Interviewer: The target is a Nif11 domain-containing protein from Spirochaetota, with this sequence: MNNAKDFITKIQTDSSFRISLYEYDKKNDLFDFLKESGYSFTEIELENTLNQMLTRCQYQEIGEQLETIKIWWNMLLM

The starting antibody Fv, numbered sequentially along each chain, is: VH: EVQLVESGGGLVQPGGSLRLSCAASGFTFSEYAMSWVRQAPGKGLEWVANIKAKRGKKYYLDSLKGRFTISRDNAKNSLYLQMNSLRAEDTAVYYCARIDEELLNPLVPWGQGTLVTVSS VL: DIQMTQSPSSLSASVGDRVTITCRASQGIQMGVAWYQQKPGKAPKLLLYAASFLHSGVPSRFSGSGSGTDFTLTISSLQPEDFATYYCQQGLIYPYTFGQGTKVEIK

Backbone model:
């Protein structure tokens, strides 16, 4: 099972996967897709993982990308 | 250079139909959600419809459902708006616009617009 | 549906003035606001997205702030090319909705 870090890494490295996520308007529908795709994590685990990765980030470009993912996630509706 | 060019506007009688087209160039059209927005003369902006990039899920202003149909042809880099049962209040400039979901859903860029006039 | 209410509806200002336009959402939309400039006979042009991010090529005298329900567009020193109508827009919840517009006119 892929965790929250695996999901974030997939978004960062696979543009086709990232673009497919924009088909979903609601967190619940997105979580259903992610579960079917082999991911297992909660919203709290995702948020903690993003914050942890931001704290430890060595590169400005990667930090900006992680902030954008965080904003995107927080703008999705339930 | 990203460009969107609308066509198909014109004068039509109430109850008539019109099909608007939007030709896209300068970007991978099949990767972007698209939108129609209209502006009645001297009035503000009103969202009309969206269509998603891959699965083509469609969203409409509720008052337009059943009369207007958004569609796309990714092979032709084209967006369409079929307008049926037209009324005087549908008179507006119609803009197509690209939705940039990576920038958290702004409309960028917009086409130049095409004028639809519904008049007896 | 989310109503977007802009204030003021119009204003008169001189070149060099600081201009502030506000936009209020009828419910919380986090940072889900874009701002557009429109000149007569032209399509709208994106200025800011996600409340505060400046779109590429937009002059730095434009800035945005806000989160939740209250959002502000500021022009720090008004230029002759800035006389236009400005719209806020939310793209978080369908239907997408625009503010009614703020016309900025020369004094």
């Amino acid at each position: 099972m892929n965790n929250a870090k695996d999901f974030i890494t997939k978004i960062q490295t696979d543009s086709s996967f990232r673009i497919s996520l924009y088909e979903y308007d609601k967190k619940n529908d997105l979580f259903d897709f992610l579960k079917e795709s082999g991911y297992s994590f909660t919203e709290i685990e995702l948020e903690n993982t993003l914050n942890q990765m931001l704290t430890r980030c060595q590169y400005q470009e990667i930090g900006e990308q992680l902030e954008t993912i965080k904003i995107w996630w927080n703008m999705l509706l339930m | 250079e990203v460009q969107l060019v609308e066509s198909g506007g014109g004068l039509v009688q109430p109850g008539g139909s019109l099909r608007l087209s939007c030709a896209a160039s300068g970007f991978t059209f099949s990767e972007y959600a698209m939108s129609w927005v209209r502006q009645a003369p001297g009035k503000g902006l009103e969202w009309v419809a969206n269509i998603k990039a891959k699965r083509g899920k469609k969203y409409y202003l509720d008052s337009l459902k059943g009369r207007f149909t958004i569609s796309r042809d990714n092979a032709k880099n084209s967006l369409y708006l079929q307008m049926n049962s037209l009324r005087a209040e549908d008179t507006a400039v119609y803009y197509c616009a690209r939705i940039d979901e990576e920038l958290l859903n702004p409309l960028v860029p917009w086409g130049q617009g095409t004028l639809v006039t519904v008049s007896s | 549906d989310i109503q977007m209410t802009q204030s003021p509806s119009s204003l008169s200002a001189s070149v060099g003035d600081r201009v502030t336009i506000t936009c209020r959402a009828s419910q919380g939309i986090q940072m889900g606001v874009a701002w557009y400039q429109q000149k007569p006979g032209k399509a709208p042009k994106l200025l800011l997205y996600a409340a505060s991010f400046l779109h590429s090529g937009v002059p730095s005298r434009f800035s945005g702030s806000g989160s939740g329900t209250d959002f502000t567009l500021t022009i720090s020193s008004l230029q002759p090319e800035d006389f236009a109508t400005y719209y806020c827009q939310q793209g978080l919840i369908y239907p997408y909705t625009f503010g009614q517009g703020t016309k900025v006119e020369i004094k």

Designer: Every structure and binding outcome here is computed rather than measured.

Interviewer: The first step is E to K at position 101, in heavy-chain CDR-H3. What happens?

Designer: It gives a large predicted loss. Heavy-chain E101 rests against target Y22, and with lysine the complex has no reliable placement. Reversing the charge may be the problem, but there are no dependable new contacts to check. The starting design remains the template, the best so far, on which each step builds.

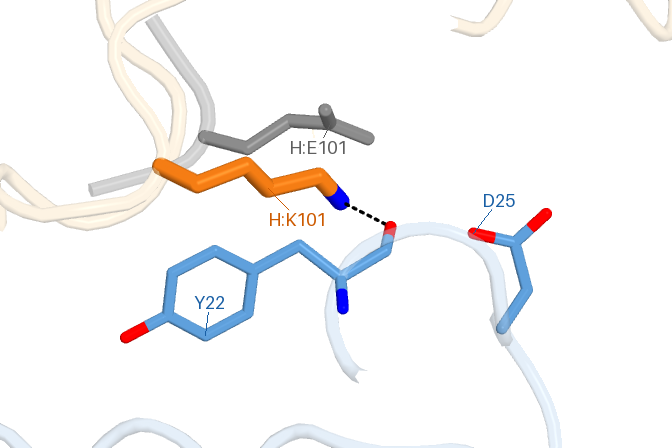
Heavy-chain E to K at position 101 near target Y22 and D25, with the old side chain gray, the new one orange and target residues blue. In every panel, a dashed line is a polar contact in that particular model; the text goes by what most predictions agree on, which may be fewer bonds.

Interviewer: What about two heavy-chain changes, E to Y at position 101 and E to P at position 102?

Designer: The pair underperforms in silico. Heavy-chain Y101 only grazes target Y22. Heavy-chain E102 lies against target R18 and Y22, forming a salt bridge with R18, whereas proline keeps only Y22. Proline also restricts the backbone, but either change could be responsible, and neither is kept.

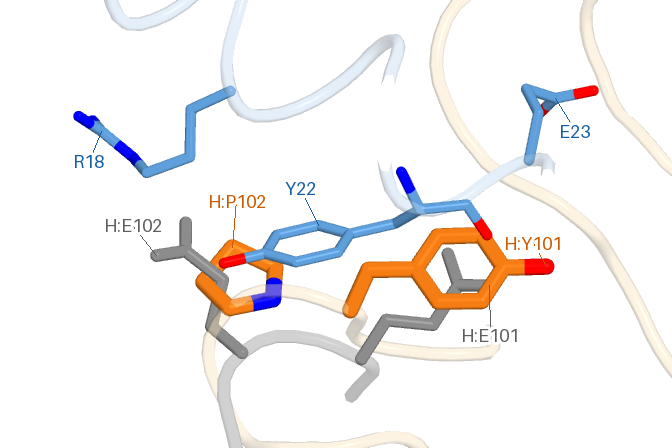
Heavy-chain E to Y at position 101 and E to P at position 102, with target R18, Y22 and E23.

Interviewer: And K to L at position 52, in heavy-chain CDR-H2?

Designer: That scores far below the template. Heavy-chain K52 donates a hydrogen bond to the backbone of target Y22 and pairs with the charge of target D25. Leucine's side chain can do neither, which plausibly explains why no trustworthy arrangement emerges. Lysine stays.

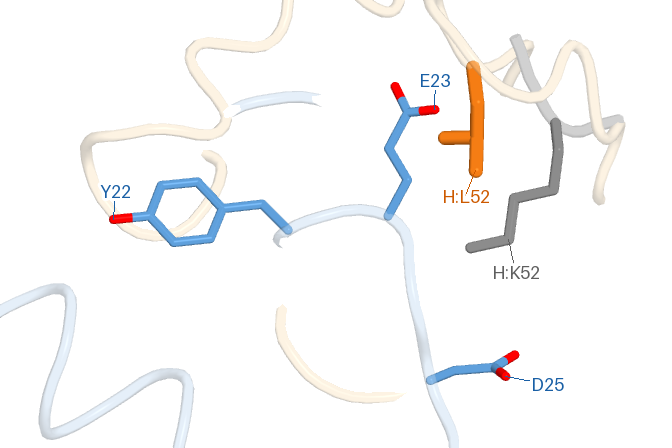
Heavy-chain K to L at position 52, with target Y22, E23 and D25.

Interviewer: In light-chain CDR-L3, how do L to F at position 92 and I to M at position 93 fare?

Designer: Together they bring a predicted gain and become the template. Light-chain F92 meets target M75, as leucine does, while light-chain M93 gives up isoleucine's contact with target L77 and finds no stable partner. An aromatic face often suits methionine's polarizable sulfur, but neither change is tested alone, so the credit belongs to the pair.

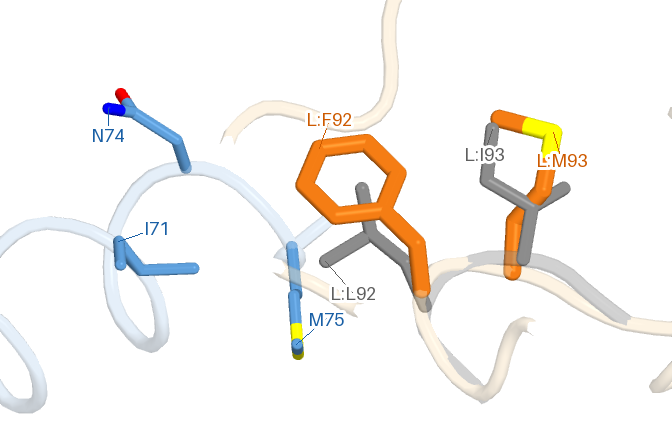
Light-chain L to F at position 92 and I to M at position 93, overlaid near target I71, N74 and M75.

Interviewer: Next come heavy-chain K to N at position 54 and Y to R at position 59.

Designer: The result is a predicted loss, so both are dropped. Heavy-chain N54 retains lysine's packing and backbone hydrogen bond with target E23. Heavy-chain R59 replaces tyrosine's hydrogen bond to target D25 with a salt bridge. Those contacts look reasonable and do not explain the decline.

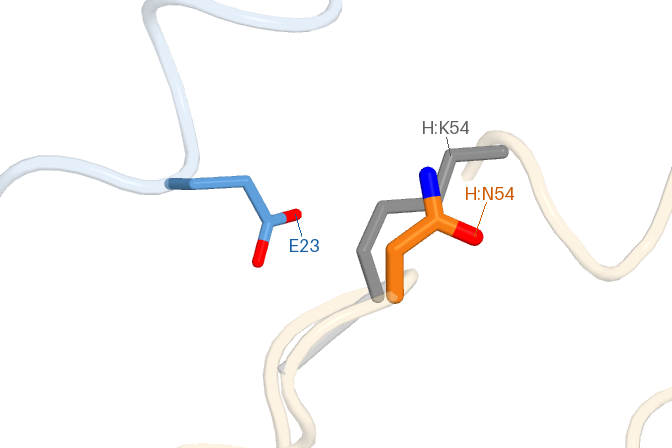
Heavy-chain K to N at position 54, beside target E23.

Interviewer: What does heavy-chain E to L at position 101 do?

Designer: It underperforms by a wide margin in silico and is discarded. Leucine keeps target Y22 and adds I19, and light-chain F53 picks up target I71. However, heavy-chain E102 loses target Y22 and heavy-chain L104 loses target M75. The local hydrophobic contact may come at the cost of how the rest of the loop sits.

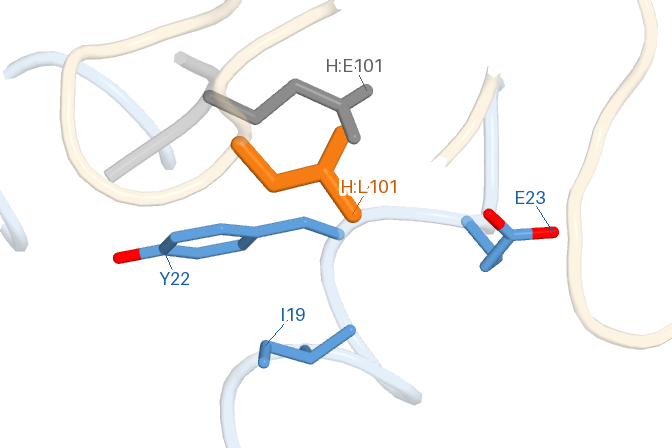
Heavy-chain E to L at position 101, with target I19, Y22 and E23.

Interviewer: How about heavy-chain K to W at position 52 with R to H at position 55?

Designer: A large predicted loss leaves the template as it is. In the template, heavy-chain K52 hydrogen-bonds to the backbone of target Y22. Heavy-chain R55 bonds through its backbone to target E23, and both hydrogen-bonds to and leans on target Y24. The variant cannot be placed with confidence. Rings may be poor substitutes for these long, charged donors, though their separate effects are unknown.

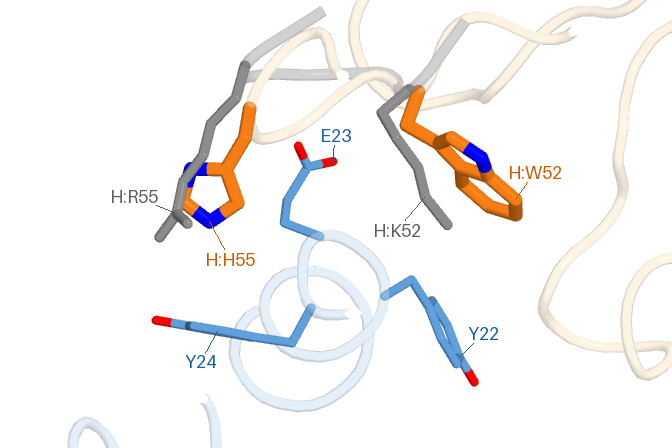
Heavy-chain K to W at position 52 and R to H at position 55, overlaid near target Y22, E23 and Y24.

Interviewer: And Q to V at position 30, in light-chain CDR-L1?

Designer: Valine scores below the template. Light-chain Q30 both touches target N74 and hydrogen-bonds to it, while valine only touches it. Neighboring light-chain M31 also loses target I71. This suggests that the site favors a polar group with some reach, and glutamine is retained.

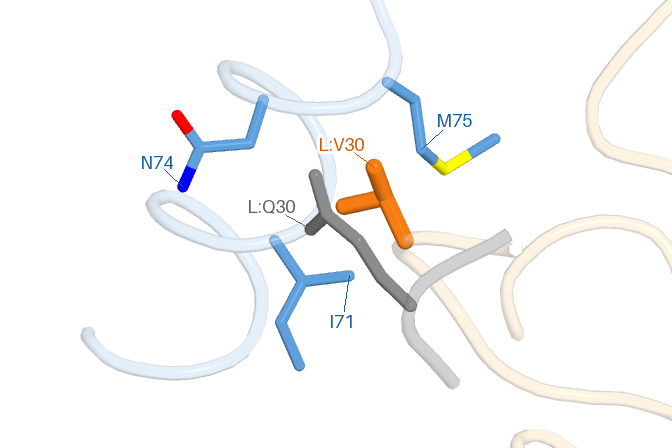
Light-chain Q to V at position 30, overlaid near target I71, N74 and M75.

Interviewer: What comes of heavy-chain E to M at position 101?

Designer: It underperforms in silico and is not kept. Methionine lies against target Y22 as glutamate does, but heavy-chain L104 loses target M75. Leucine at 101 has that side effect too, so a hydrophobic residue here may unsettle contacts farther along the loop.

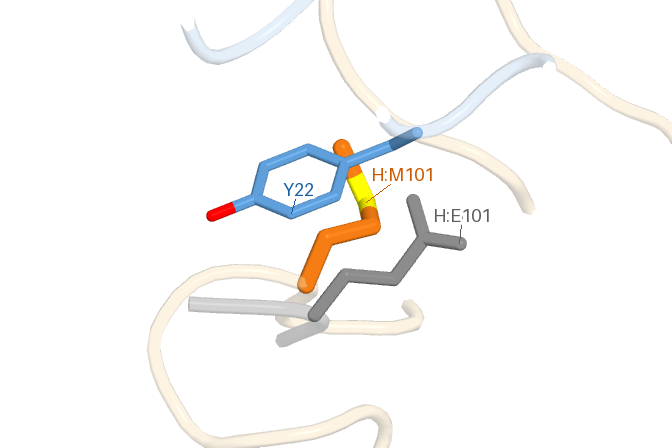
Heavy-chain E to M at position 101, beside target Y22.

Interviewer: Now take heavy-chain E to K at position 101 and L to F at position 104, plus light-chain F to I at position 53.

Designer: The combination scores far below the template and is set aside. In the template, heavy-chain E101 meets target Y22, heavy-chain L104 nestles among target T68, I71, W72 and M75, and light-chain F53 touches target E64. The variant has no credible placement. Lysine at 101 has that effect alone, so this says little about the other changes.

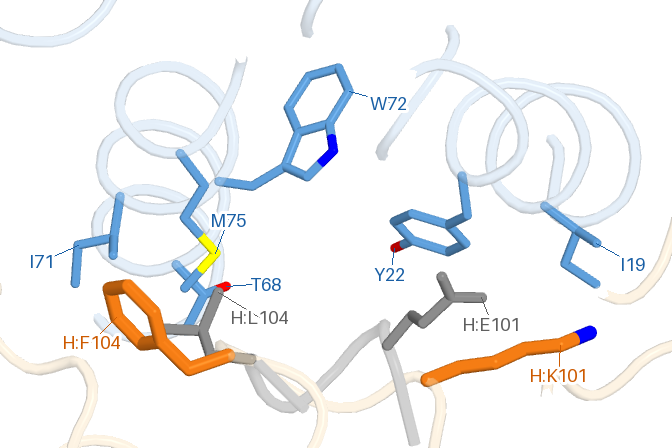
Heavy-chain E to K at position 101 and L to F at position 104, overlaid near target Y22, T68, I71, W72 and M75.

Interviewer: What about heavy-chain E to H at position 101 with light-chain F to W at position 53?

Designer: They score about level with the template, which stays. Heavy-chain H101 maintains the contact with target Y22. In CDR-L2, light-chain W53 merely brushes target T68, where phenylalanine rests on E64. Histidine is polar and often uncharged, so polarity may matter more at 101 than negative charge, although the two changes could offset each other.

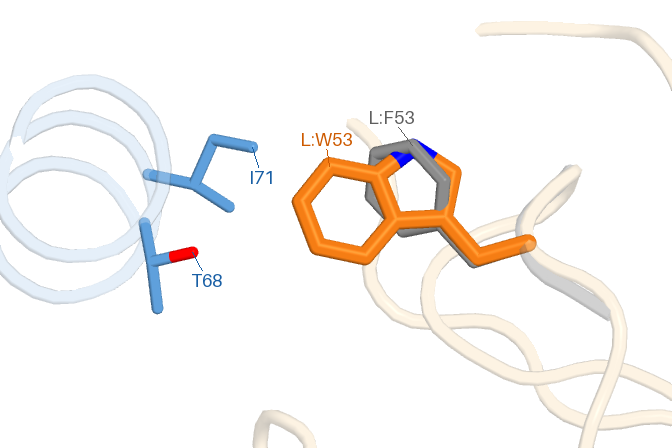
Light-chain F to W at position 53, overlaid near target T68 and I71.

Interviewer: And heavy-chain E to Q at position 102?

Designer: Glutamine outperforms the template in silico and is carried forward. It still lies against target R18, but the salt bridge and the contact with target Y22 are gone, so the contacts do not explain the gain. One possibility is that a neutral amide of similar shape costs less to remove from water than a carboxylate.

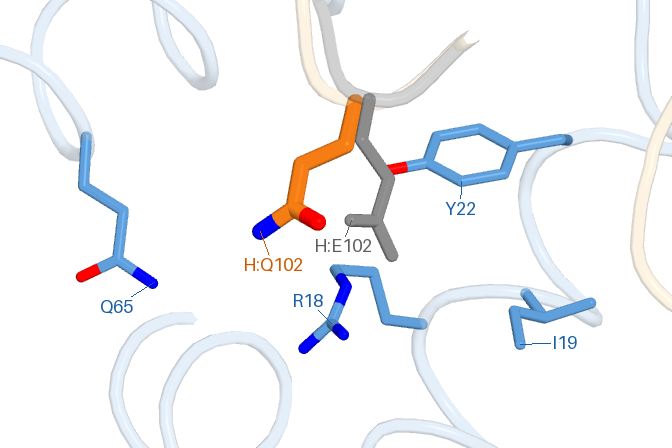
Heavy-chain E to Q at position 102, with target R18, I19, Y22 and Q65.

Interviewer: Next are heavy-chain E to D at position 31 and K to L at position 54, with light-chain F to Y at position 92.

Designer: The prediction is essentially unchanged, and none is adopted. Heavy-chain D31, in CDR-H1, keeps target I19. Heavy-chain L54 preserves the interactions with target E23 and adds I19 and S20, while light-chain Y92 adds target L77 to M75. Light-chain Q30 shifts its hydrogen bond to the backbone of target N74 and reaches M75, and light-chain F53 gains target E67. But heavy-chain L104 loses target T68 and M75, so the effects may cancel.

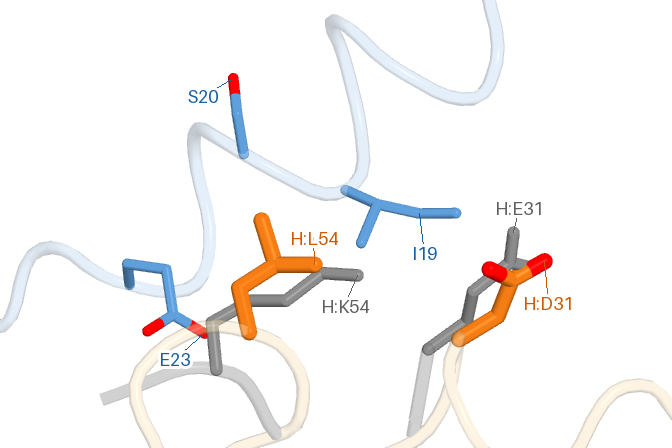
Heavy-chain E to D at position 31 and K to L at position 54, with target I19, S20 and E23.

Interviewer: How does heavy-chain A to R at position 53 turn out?

Designer: It is a predicted loss and is left behind. Alanine hardly reaches target E23. Arginine contacts target I19 and E23, making a salt bridge and a backbone hydrogen bond with E23, which heavy-chain K52 now touches too. Yet heavy-chain K54 and R55 lose their backbone bonds to E23, and K54 loses its packing there. The long side chain appears to displace its neighbors' interactions.

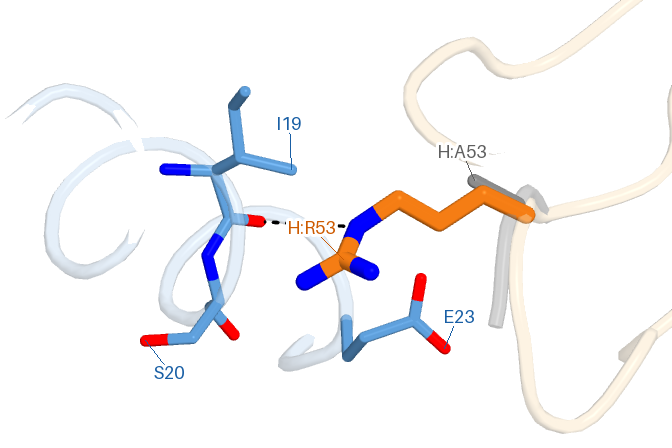
Heavy-chain A to R at position 53, with target I19, S20 and E23.

Interviewer: And heavy-chain A to P at position 53, K to L at position 54 and L to V at position 104?

Designer: This set scores above the template and replaces it. Heavy-chain P53, like alanine, only skims target E23, though it may stiffen the loop. Heavy-chain L54 keeps its hold on target E23 and extends to I19 and S20. The smaller heavy-chain V104 retains target T68, I71 and M75 but releases W72. Light-chain Q30 again moves its bond to the backbone of target N74 and reaches M75, and light-chain F53 gains target E67. No single change can claim the gain, particularly as L54 also appears in a neutral step.

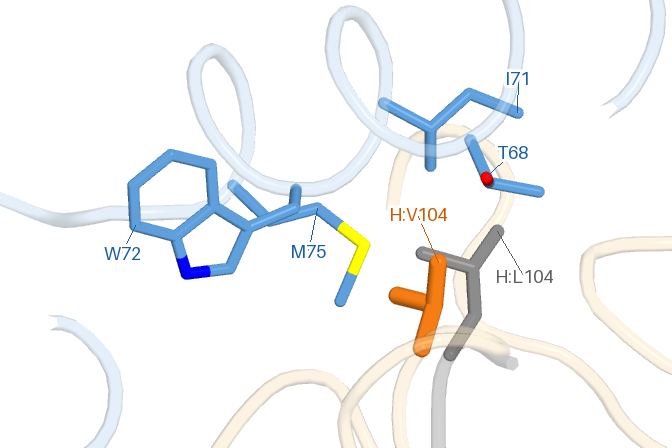
Heavy-chain L to V at position 104, with target T68, I71, W72 and M75.

Interviewer: What about heavy-chain E to D at position 31 with V to L at position 108?

Designer: It is roughly a tie in silico, so the template stands. Heavy-chain D31 still meets target I19, and neither residue at 108 consistently reaches the target. Light-chain Y49 gains a hydrogen bond to target E64, and light-chain F53 and F92 add target T68 and I71, respectively. Against that, heavy-chain R55 loses its salt bridge to target E23, heavy-chain V104 loses target M75, and light-chain Q30 loses its bond to target N74.

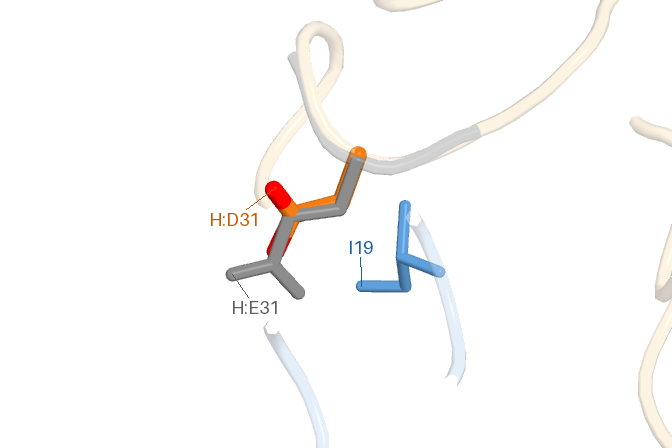
Heavy-chain E to D at position 31, beside target I19.

Interviewer: And heavy-chain E to D at position 31 with light-chain M to K at position 31?

Designer: There is no clear predicted gain or loss, and neither is kept. Heavy-chain D31 stays on target I19. Light-chain K31 touches target I71 as methionine does, presumably through its hydrocarbon stem. Light-chain F53 adds target T68 and light-chain F92 adds target I71 and N74, while light-chain Q30 loses target M75 and its bond to N74.

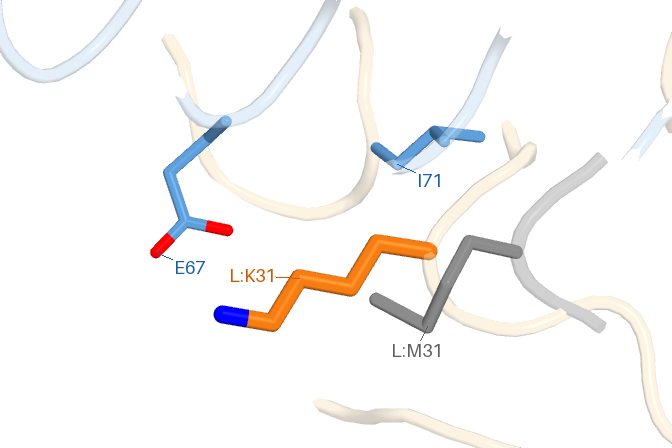
Light-chain M to K at position 31, with target E67 and I71.

Interviewer: Which design comes out best overall?

Designer: It carries heavy-chain P53, L54, Q102 and V104 with light-chain F92 and M93. It scores far above the start, with a confidently predicted interface.

Its sequence is: VH: EVQLVESGGGLVQPGGSLRLSCAASGFTFSEYAMSWVRQAPGKGLEWVANIKPLRGKKYYLDSLKGRFTISRDNAKNSLYLQMNSLRAEDTAVYYCARIDEQLVNPLVPWGQGTLVTVSS VL: DIQMTQSPSSLSASVGDRVTITCRASQGIQMGVAWYQQKPGKAPKLLLYAASFLHSGVPSRFSGSGSGTDFTLTISSLQPEDFATYYCQQGFMYPYTFGQGTKVEIK

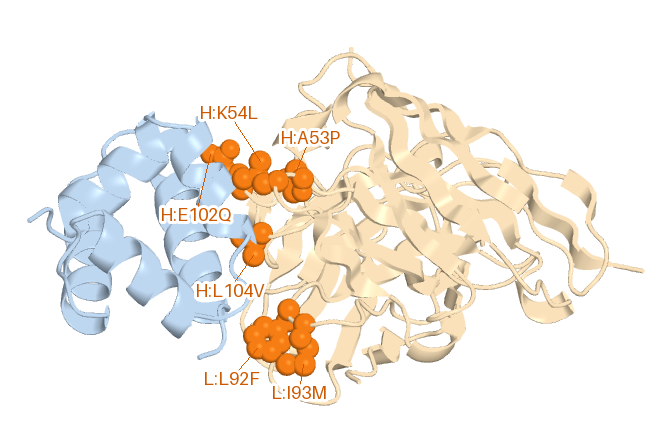
The whole final complex, with the target pale blue, the binder pale orange and side chains that differ from the start as orange spheres.

Interviewer: So what does this target want from a binder?

Designer: Around target Y22, E23 and D25, the predictions favor hydrogen-bond donors and positive charge. Heavy-chain K52 bonds to the Y22 backbone, heavy-chain R55 pairs with E23, and heavy-chain K57 and Y59 engage D25. Beside them, heavy-chain E31 and L54 cover target I19. Polar residues are favored at heavy-chain 101, where glutamate meets target Y22, and 102, where glutamine meets target R18.

Around target T68, I71, M75 and L77, the favored design offers hydrophobic side chains from heavy-chain V104 and light-chain M31 and F92. Light-chain F53 lies on target E64 and E67, and light-chain Q30 supplies a hydrogen bond to target N74.

The predictions argue against replacing heavy-chain K52 with a hydrophobic residue, placing lysine, leucine or methionine at heavy-chain 101, putting arginine at heavy-chain 53, or using valine at light-chain 30. They also caution against pursuing a salt bridge or an extra contact that costs neighboring residues their hold on the target.